Student: How does an antibody grip a surface of small side chains, scattered acidic groups and a few hydrophobic spots? That is the problem at this site on a bacterial multi-ubiquitin domain-containing protein.

The target sequence is: MNQVDSQSAAAQQVPPAAKPDKHVVTVTVDGQAKEVARGNHLVSEFKASVGVPADYELDQVVDGEFKPLADDATLHIKGGEVFVSHVRRGGSS

The starting antibody Fv is: VH: QVQLKQSGPGLVQPSQSLSITCTVSGFSLNRYGSHWVRQSPGKGLEWLGVIWSTGVPTYNTPFTSRLSINKDNSKSQVFFKMNSLQSNDTAIYYCARDNKREPGVLEYWGQGTLVTVSA VL: DILLTQSPVILSVSPGERVSFSCRASQSVGKYLHWYQQRTNGSPRLLIKYASTLADGIPSRFSGSGSGTDFTLSINSVESEDIADYYCQQSYSLPLTFGAGTKLELK

Co-folded model of the target and the binder:
């Protein structure tokens, strides 16, 4: 079989060589690894992208402290950031 | 004033690809999400995916393998491409814009593109 | 995925009557429930966002209520231009999902 399915399908089955400028980085959200674009995110859109419900609060863990992120804030993602989410409880934090 | 104008083919043969361009005016694509929704008699209104203000796409799971959404902010254009169309992909395809504070609230819609996949 | 169930399928009313549309979610969506109008040959048009907030340019005869799983769209005095299909949509989580719609027609 000169054009075996695996070789004929190589263009279909072989992904293009990975492009080095696609900066998908890994963050942790509620203990789960998530792949997201490196760079600036709107927090509301970031929550939707990583499966955090719209009415949940998103906190970033920075130096052992939980820092709440407003939905309209800009979040700069470099990779390795740690987030937790939770139902809003009506208190600050 | 905000407008979304759609292009693309009306008639597609089975197994072919669908390409639709949504050209926007009255706002910048880098400030809003651009969603794609189709409407068919069998499944009604069905969300297909979004390209977020930042340029990251998110696809509805059944379409992940055959859907690509891209944009060019400088041209104010969003590009929708879906491969391997079959007859049950016959639908009206819409682009729609959300609000950056209100993701997923589809405030403005294109006029729709009727796509017929011959049986 | 969050299922939205609209009822009834068809509403037949006379001009000037009050009408209500029901939407029920398979799980709580909080207030993240939106309503759209679609006239024949038209695109969907946002009417109500977040259960009860009128979208810009929408006449005050339209109103919305509810939270959690049970939502209502109302028109307090139907006009002929209100003849359309009406859809609910949730944005609580992806994928975004829509109800199957309720058709409003005049007697």
């Amino acid at each position: 079989m000169n054009q075996v399915d695996s070789q004929s399908a190589a263009a279909q089955q072989v992904p293009p060589a990975a492009k080095p400028d696609k900066h998908v980085v890994t963050v942790t959200v509620d203990g789960q690894a998530k792949e997201v674009a490196r760079g600036n995110h709107l927090v509301s859109e970031f929550k939707a992208s990583v499966g955090v419900p719209a009415d949940y609060e998103l906190d970033q863990v920075v130096d052992g402290e939980f820092k709440p992120l407003a939905d309209d804030a800009t979040l700069h993602i470099k990779g390795g950031e740690v987030f937790v989410s939770h139902v809003r409880r009506g208190g600050s934090s | 004033q905000v407008q979304l104008k759609q292009s693309g083919p009306g008639l597609v043969q089975p197994s072919q690809s669908l390409s639709i361009t949504c050209t926007v005016s009255g706002f910048s694509l880098n400030r809003y999400g651009s969603h794609w929704v189709r409407q068919s008699p069998g499944k009604g209104l069905e969300w297909l995916g979004v390209i977020w203000s930042t340029g990251v796409p998110t696809y509805n799971t059944p379409f992940t393998s055959r859907l690509s959404i891209n944009k060019d902010n400088s041209k104010s254009q969003v590009f929708f491409k879906m491969n391997s169309l079959q007859s049950n992909d016959t639908a009206i395809y819409y682009c729609a814009r959300d609000n950056k504070r209100e993701p997923g609230v589809l405030e403005y819609w294109g006029q729709g593109t009727l796509v017929t996949v011959s049986a | 995925d969050i299922l939205l169930t609209q009822s009834p399928v068809i509403l037949s009313v006379s001009p000037g009557e009050r009408v209500s549309f029901s939407c029920r979610a398979s799980q709580s969506v909080g207030k993240y429930l939106h309503w759209y109008q679609q006239r024949t040959n038209g695109s969907p048009r946002l009417l109500i966002k977040y259960a009860s907030t009128l979208a810009d340019g929408i006449p005050s005869r339209f109103s919305g209520s509810g939270s959690g799983t049970d939502f209502t769209l109302s028109i307090n005095s139907v006009e002929s231009e209100d003849i359309a299909d009406y859809y609910c949509q949730q944005s609580y989580s992806l994928p975004l999902t829509f109800g199957a719609g309720t058709k409003l027609e005049l007697k």

Tutor: All structures and binding effects here are computed predictions, not measurements. Numbering is sequential along each chain; antibody residues carry VH or VL, and unprefixed residues are the target's. Initially, VH W52 rests on the helix at E45 and A48, VH K100 meets L42 and S44, and VL Y32 and VL Y92 share the loop from P53 to D55.

Student: What happens with VH W52->K / VL Y92->W?

Tutor: Predicted affinity decreases sharply. The edits replace the tryptophan on the helix and a tyrosine hydrogen-bonded to D55. No reliable pose emerges, and neither edit can be blamed separately.

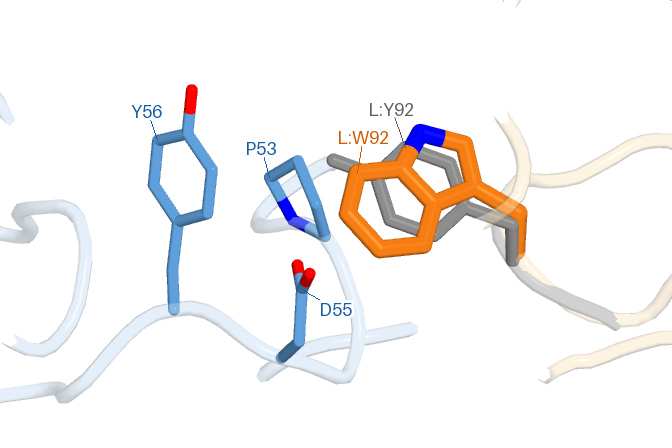
VL Y92->W near P53, D55 and Y56, with the old side chain gray, the new one orange and target residues blue. The close-ups each come from a single predicted structure, whose polar contacts are dashed; only those that persist from model to model count as bonds in the text.

Student: What about VL L94->Q, in CDR-L3?

Tutor: Predicted affinity increases greatly, and the edit is kept. Leucine simply rests against A48, whereas glutamine hydrogen-bonds to its backbone, plausibly satisfying a polar group that leucine cannot. The pose shifts too, bringing VH T54 against A37 and VH P103 against A48.

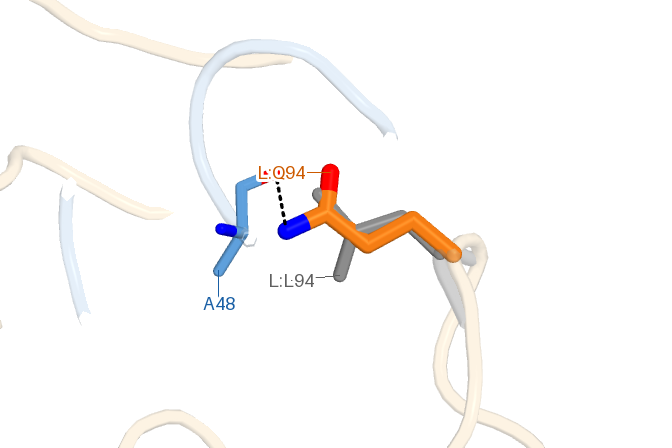
VL L94->Q beside target A48.

Student: And VH T54->Q, in CDR-H2?

Tutor: This is predicted to be advantageous and carries forward. Threonine touches A37 and H41; glutamine keeps H41 and hydrogen-bonds to the backbone of N40. Its longer reach probably delivers the amide to that strand. With a shift in pose, VH K100 also settles against E45.

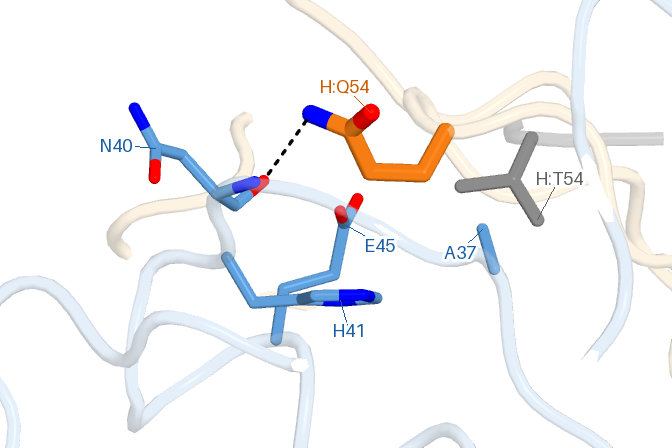
VH T54->Q with target A37, N40, H41 and E45.

Student: How does VH G55->E / VH R101->H fare?

Tutor: The pair is predicted to be severely damaging. The glycine only grazes P20, and the arginine lies against L42. The variant cannot be placed confidently, so contacts offer no explanation, though replacing glycine might strain CDR-H2.

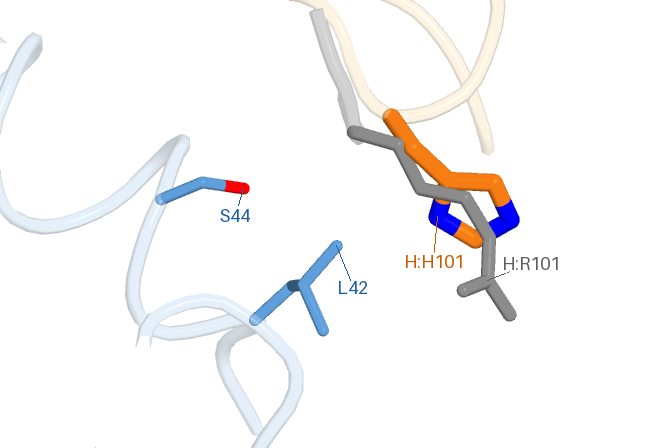
VH R101->H near target L42 and S44.

Student: What does VL S91->F / VL Y92->L do in CDR-L3?

Tutor: Predicted affinity increases, so both join the best design so far. Serine hardly reaches A54, while phenylalanine sits against A48. Leucine gives up tyrosine's hydrogen bond to D55 but still touches P53 and D55 and keeps the backbone bond with A54. VL S93 also gains contact with P53. Better nonpolar packing may explain the gain, but the credit belongs to the pair.

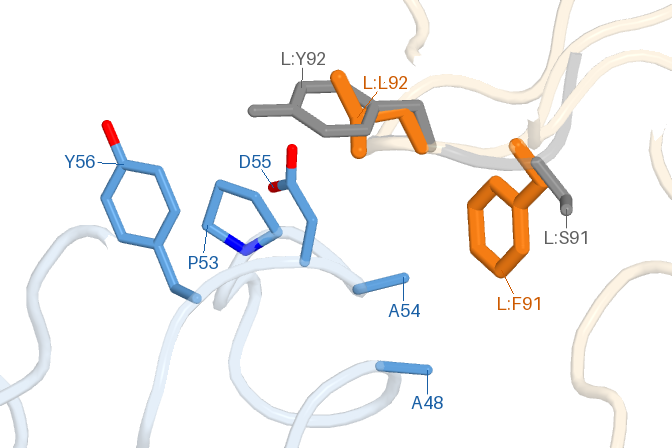
VL S91->F / VL Y92->L with target A48, P53, A54 and D55.

Student: Suppose the step is VH W52->Y / VL F91->L.

Tutor: Predicted affinity decreases steeply, with no dependable pose. Both original rings touch A48, and the tryptophan also spans E45 and S49. Smaller replacements may leave this helix face poorly covered.

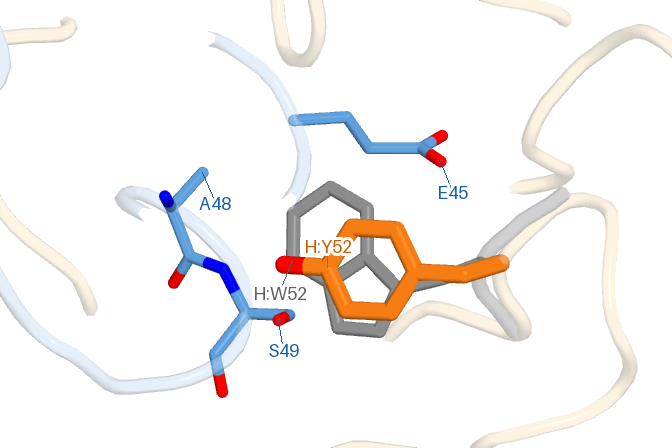
VH W52->Y beside target E45, A48 and S49.

Student: And VH K100->L / VL F91->L?

Tutor: That is predicted to be very damaging. In CDR-H3, lysine lies against L42 and E45 and makes backbone hydrogen bonds with S44 and E45. The variant sits differently: VH L100 only brushes L42 and S44, and VL L91 finds no lasting contact. Both positions lose their hold, so either could be responsible.

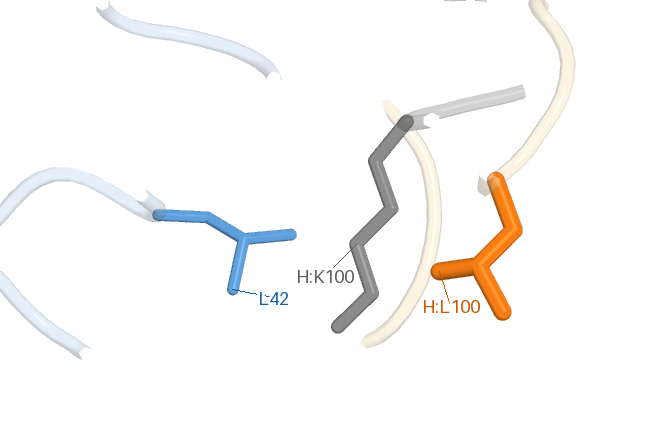
VH K100->L near target L42.

Student: What comes of VL Y32->N, in CDR-L1?

Tutor: A large decrease in predicted affinity. Tyrosine covers A54 and D55, but asparagine scarcely reaches A54. As the pose moves, VH K100 loses its S44 bond and E45 packing, and VL S93 leaves P53. The ring may therefore help seat the whole antibody.

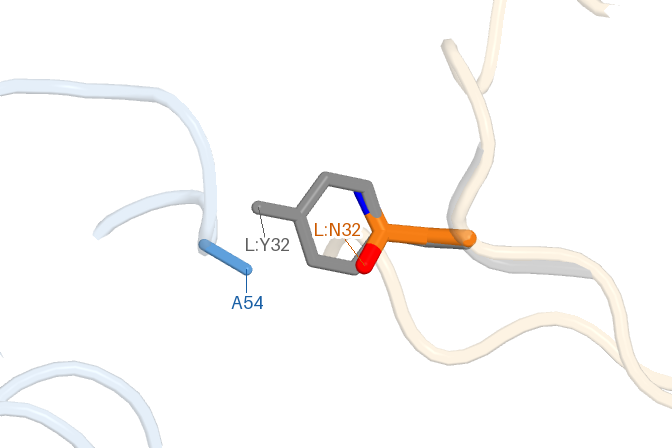
VL Y32->N beside target A54.

Student: How about VL L92->M?

Tutor: It is predicted to be tolerated, with no clear gain, so leucine stays. Methionine retains the A54 backbone bond and the D55 contact, although both it and VL S93 lose touch with P53. A bond between backbones needs no particular side chain, which may explain the latitude.

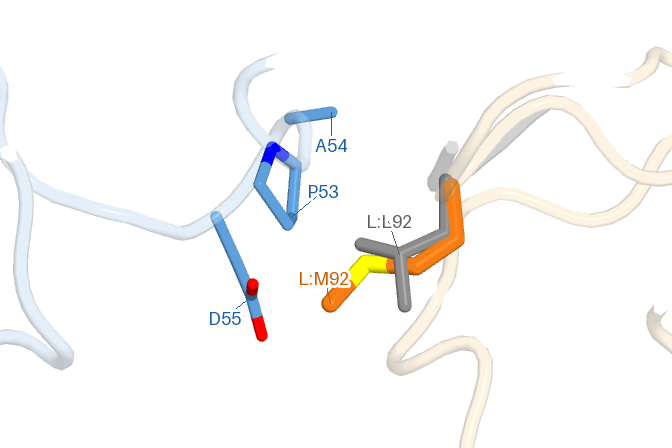
VL L92->M with target P53, A54 and D55.

Student: What follows from VH R101->G / VL S93->N?

Tutor: Predicted affinity is essentially unchanged, and neither edit is kept. Glycine trades arginine's L42 contact for a backbone hydrogen bond to S44. Asparagine keeps serine's P53 contact and adds a bond to the G51 backbone. Meanwhile VH K100 loses its S44 bond and its packing against L42 and E45, so gains and losses may cancel.

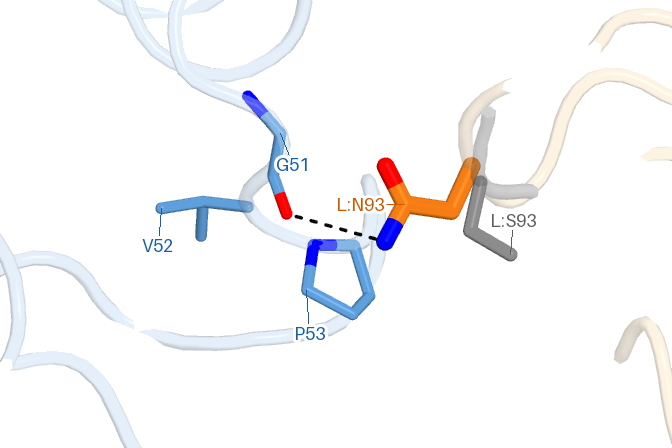
VL S93->N near target G51, V52 and P53.

Student: And VH T58->A / VH P103->K?

Tutor: This step is predicted to be strongly damaging, and it yields no trustworthy pose. The threonine only skims S49, while the proline fits against S44 and A48. A long, charged lysine could disturb that fit or the shape of CDR-H3, but the alanine may also contribute.

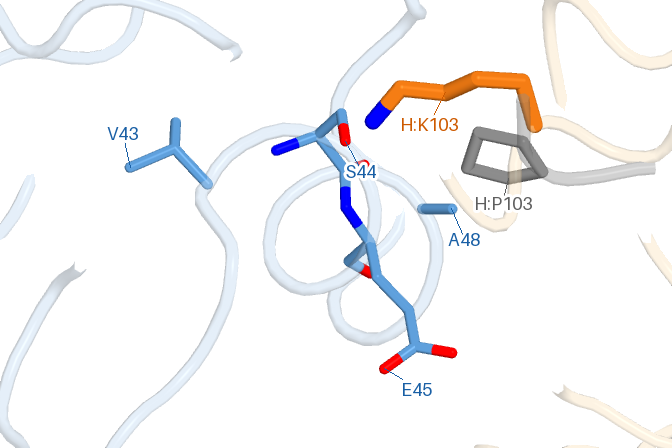
VH P103->K with target S44, E45 and A48.

Student: What does VL Y32->W give?

Tutor: Predicted affinity decreases, though less than with asparagine. Tryptophan still covers A54 and D55, and VL L92 gains packing against A54. However, the pose shifts and VH K100 loses its S44 bond and E45 packing. The larger ring seems to fit locally at a cost elsewhere.

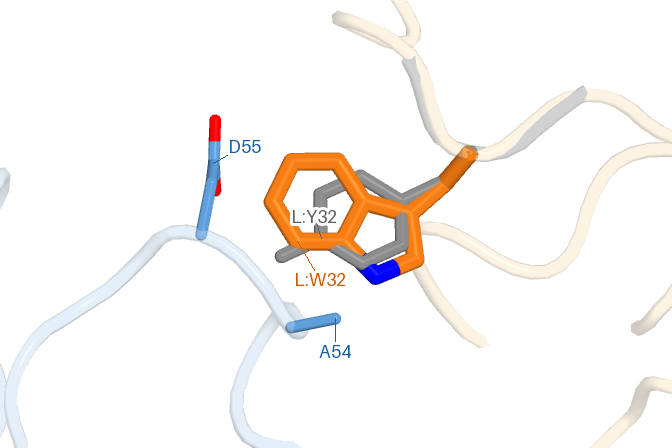
VL Y32->W beside target A54 and D55.

Student: How does VL Y32->I / VL L92->K turn out?

Tutor: Predicted affinity decreases greatly. Isoleucine still touches A54 and D55, lysine forms a salt bridge with D55, and VH R101 gains another with D72. But the A54 backbone bond disappears, along with VH K100's packing on L42 and E45 and VL S93's on P53. Charged groups must shed water to pair, so the new bridges may repay too little.

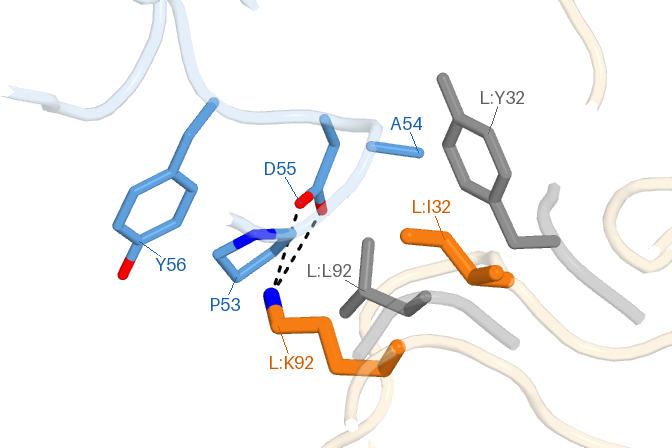
VL Y32->I / VL L92->K with target P53, A54 and D55.

Student: What about VH G33->N / VH K100->N?

Tutor: Together they are predicted to be highly damaging, leaving the pose uncertain. The CDR-H1 glycine lies just within reach of E45, where a side chain might crowd the interface. Asparagine may also be too short to replace lysine along L42 and E45. This step cannot separate those possibilities.

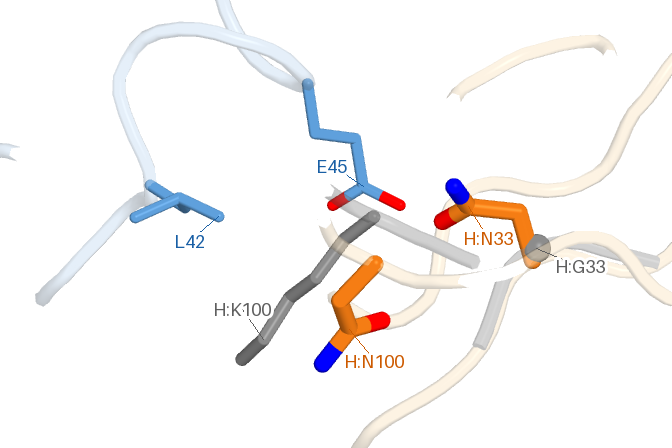
VH G33->N / VH K100->N near target L42 and E45.

Student: And VH T58->I alone, in CDR-H2?

Tutor: Predicted affinity decreases markedly. Both residues merely graze S49, so the local contact does not explain it. The effect may be indirect: in the shifted pose, VH W52 exchanges packing on S49 for a hydrogen bond, VH Q54 touches N40 without bonding to its backbone, and VH K100 loses its E45 packing.

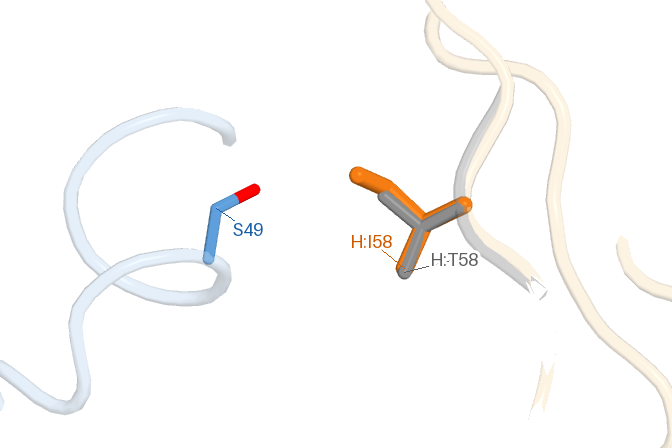
VH T58->I beside target S49.

Student: What is the effect of VH Q54->L?

Tutor: It is predicted to be severely damaging. Leucine touches N40, H41 and L42, but its side chain cannot make glutamine's bond to the N40 backbone. VH V56 gains H41, while VH W52 loses packing on S49, VH K100 on E45 and VH R101 on L42. Nonpolar contact appears a poor substitute for that directed bond.

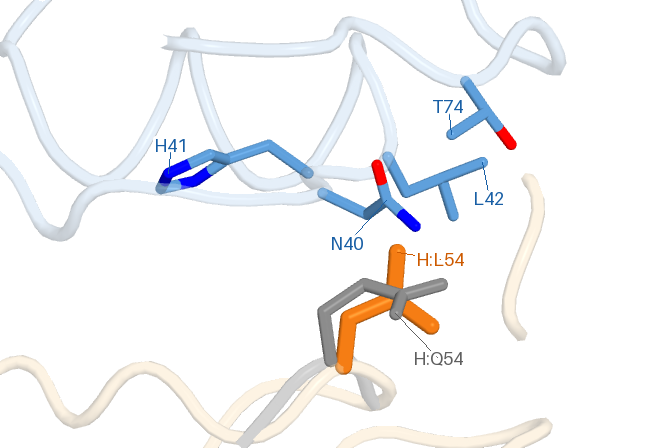
VH Q54->L with target N40, H41, L42 and T74.

Student: How about VH W52->S?

Tutor: Predicted affinity decreases drastically, and no convincing pose remains. Serine is presumably far too small to replace the indole across E45, A48 and S49. As a single edit, this isolates the tryptophan's importance, which the earlier pairs only suggest.

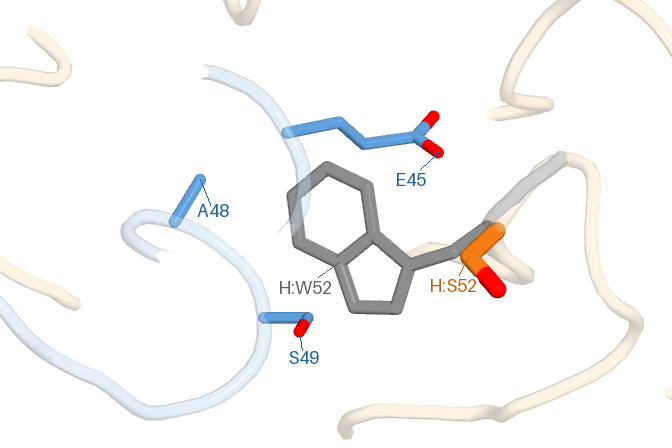
VH W52->S near target E45, A48 and S49.

Student: And VH Q54->I / VL Q94->L?

Tutor: The combination is predicted to be very damaging. Isoleucine touches H41 and leucine touches A48, but the bonds to the N40 and A48 backbones are gone. VH R101 gains contact with D72, while VH K100, VH P103 and VL S93 each lose some packing. This agrees with the single edits favoring glutamine at each position.

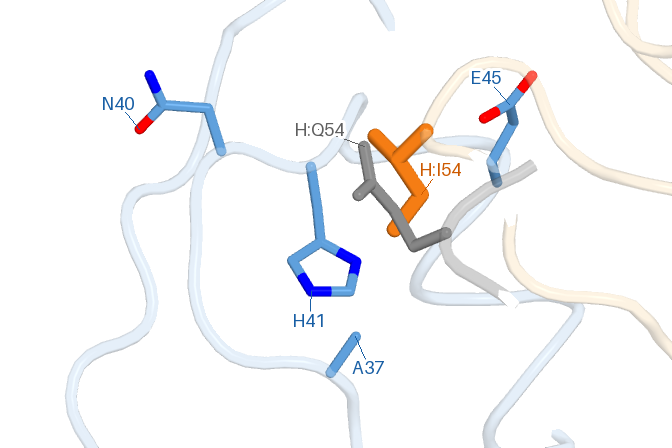
VH Q54->I with target A37, N40, H41 and E45.

Student: Which design is best overall?

Tutor: The one carrying VH T54->Q / VL S91->F / VL Y92->L / VL L94->Q. Its predicted affinity is far above the starting design's, and its interface is confidently modelled.

Its sequence is: VH: QVQLKQSGPGLVQPSQSLSITCTVSGFSLNRYGSHWVRQSPGKGLEWLGVIWSQGVPTYNTPFTSRLSINKDNSKSQVFFKMNSLQSNDTAIYYCARDNKREPGVLEYWGQGTLVTVSA VL: DILLTQSPVILSVSPGERVSFSCRASQSVGKYLHWYQQRTNGSPRLLIKYASTLADGIPSRFSGSGSGTDFTLSINSVESEDIADYYCQQFLSQPLTFGAGTKLELK

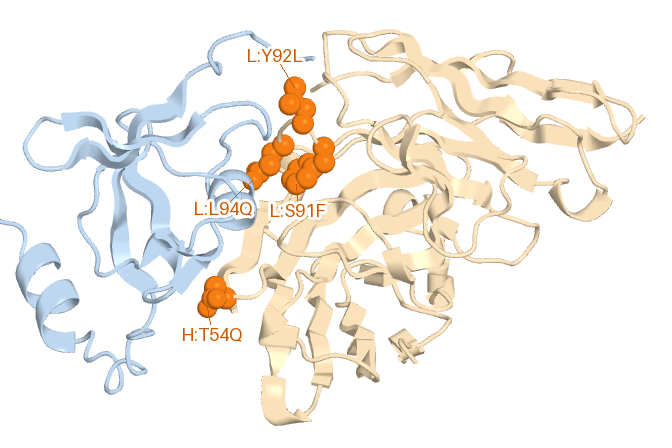
The final complex, with the target pale blue, the antibody pale orange and side chains that differ from the start as orange spheres.

Student: So what does this target want from a binder?

Tutor: The predictions favor broad rings over small residues and amides that reach the backbone. On the helix, that means VH W52, accompanied by VL F91 and VH P103. Glutamines at VH 54 and VL 94 bond to the backbones of N40 and A48. The loop from P53 to D55 is best served by tyrosine at VL 32 and leucine or methionine at VL 92, with the A54 backbone bond intact. VH K100 spans L42, S44 and E45, although it, VH P103 and VL F91 are never edited alone.

The predictions argue against shrinking VH W52, resizing VL Y32, making either glutamine hydrophobic or giving up packing and backbone bonds for salt bridges. They also favor keeping threonine at VH 58, where even a peripheral edit can unsettle the modelled interface.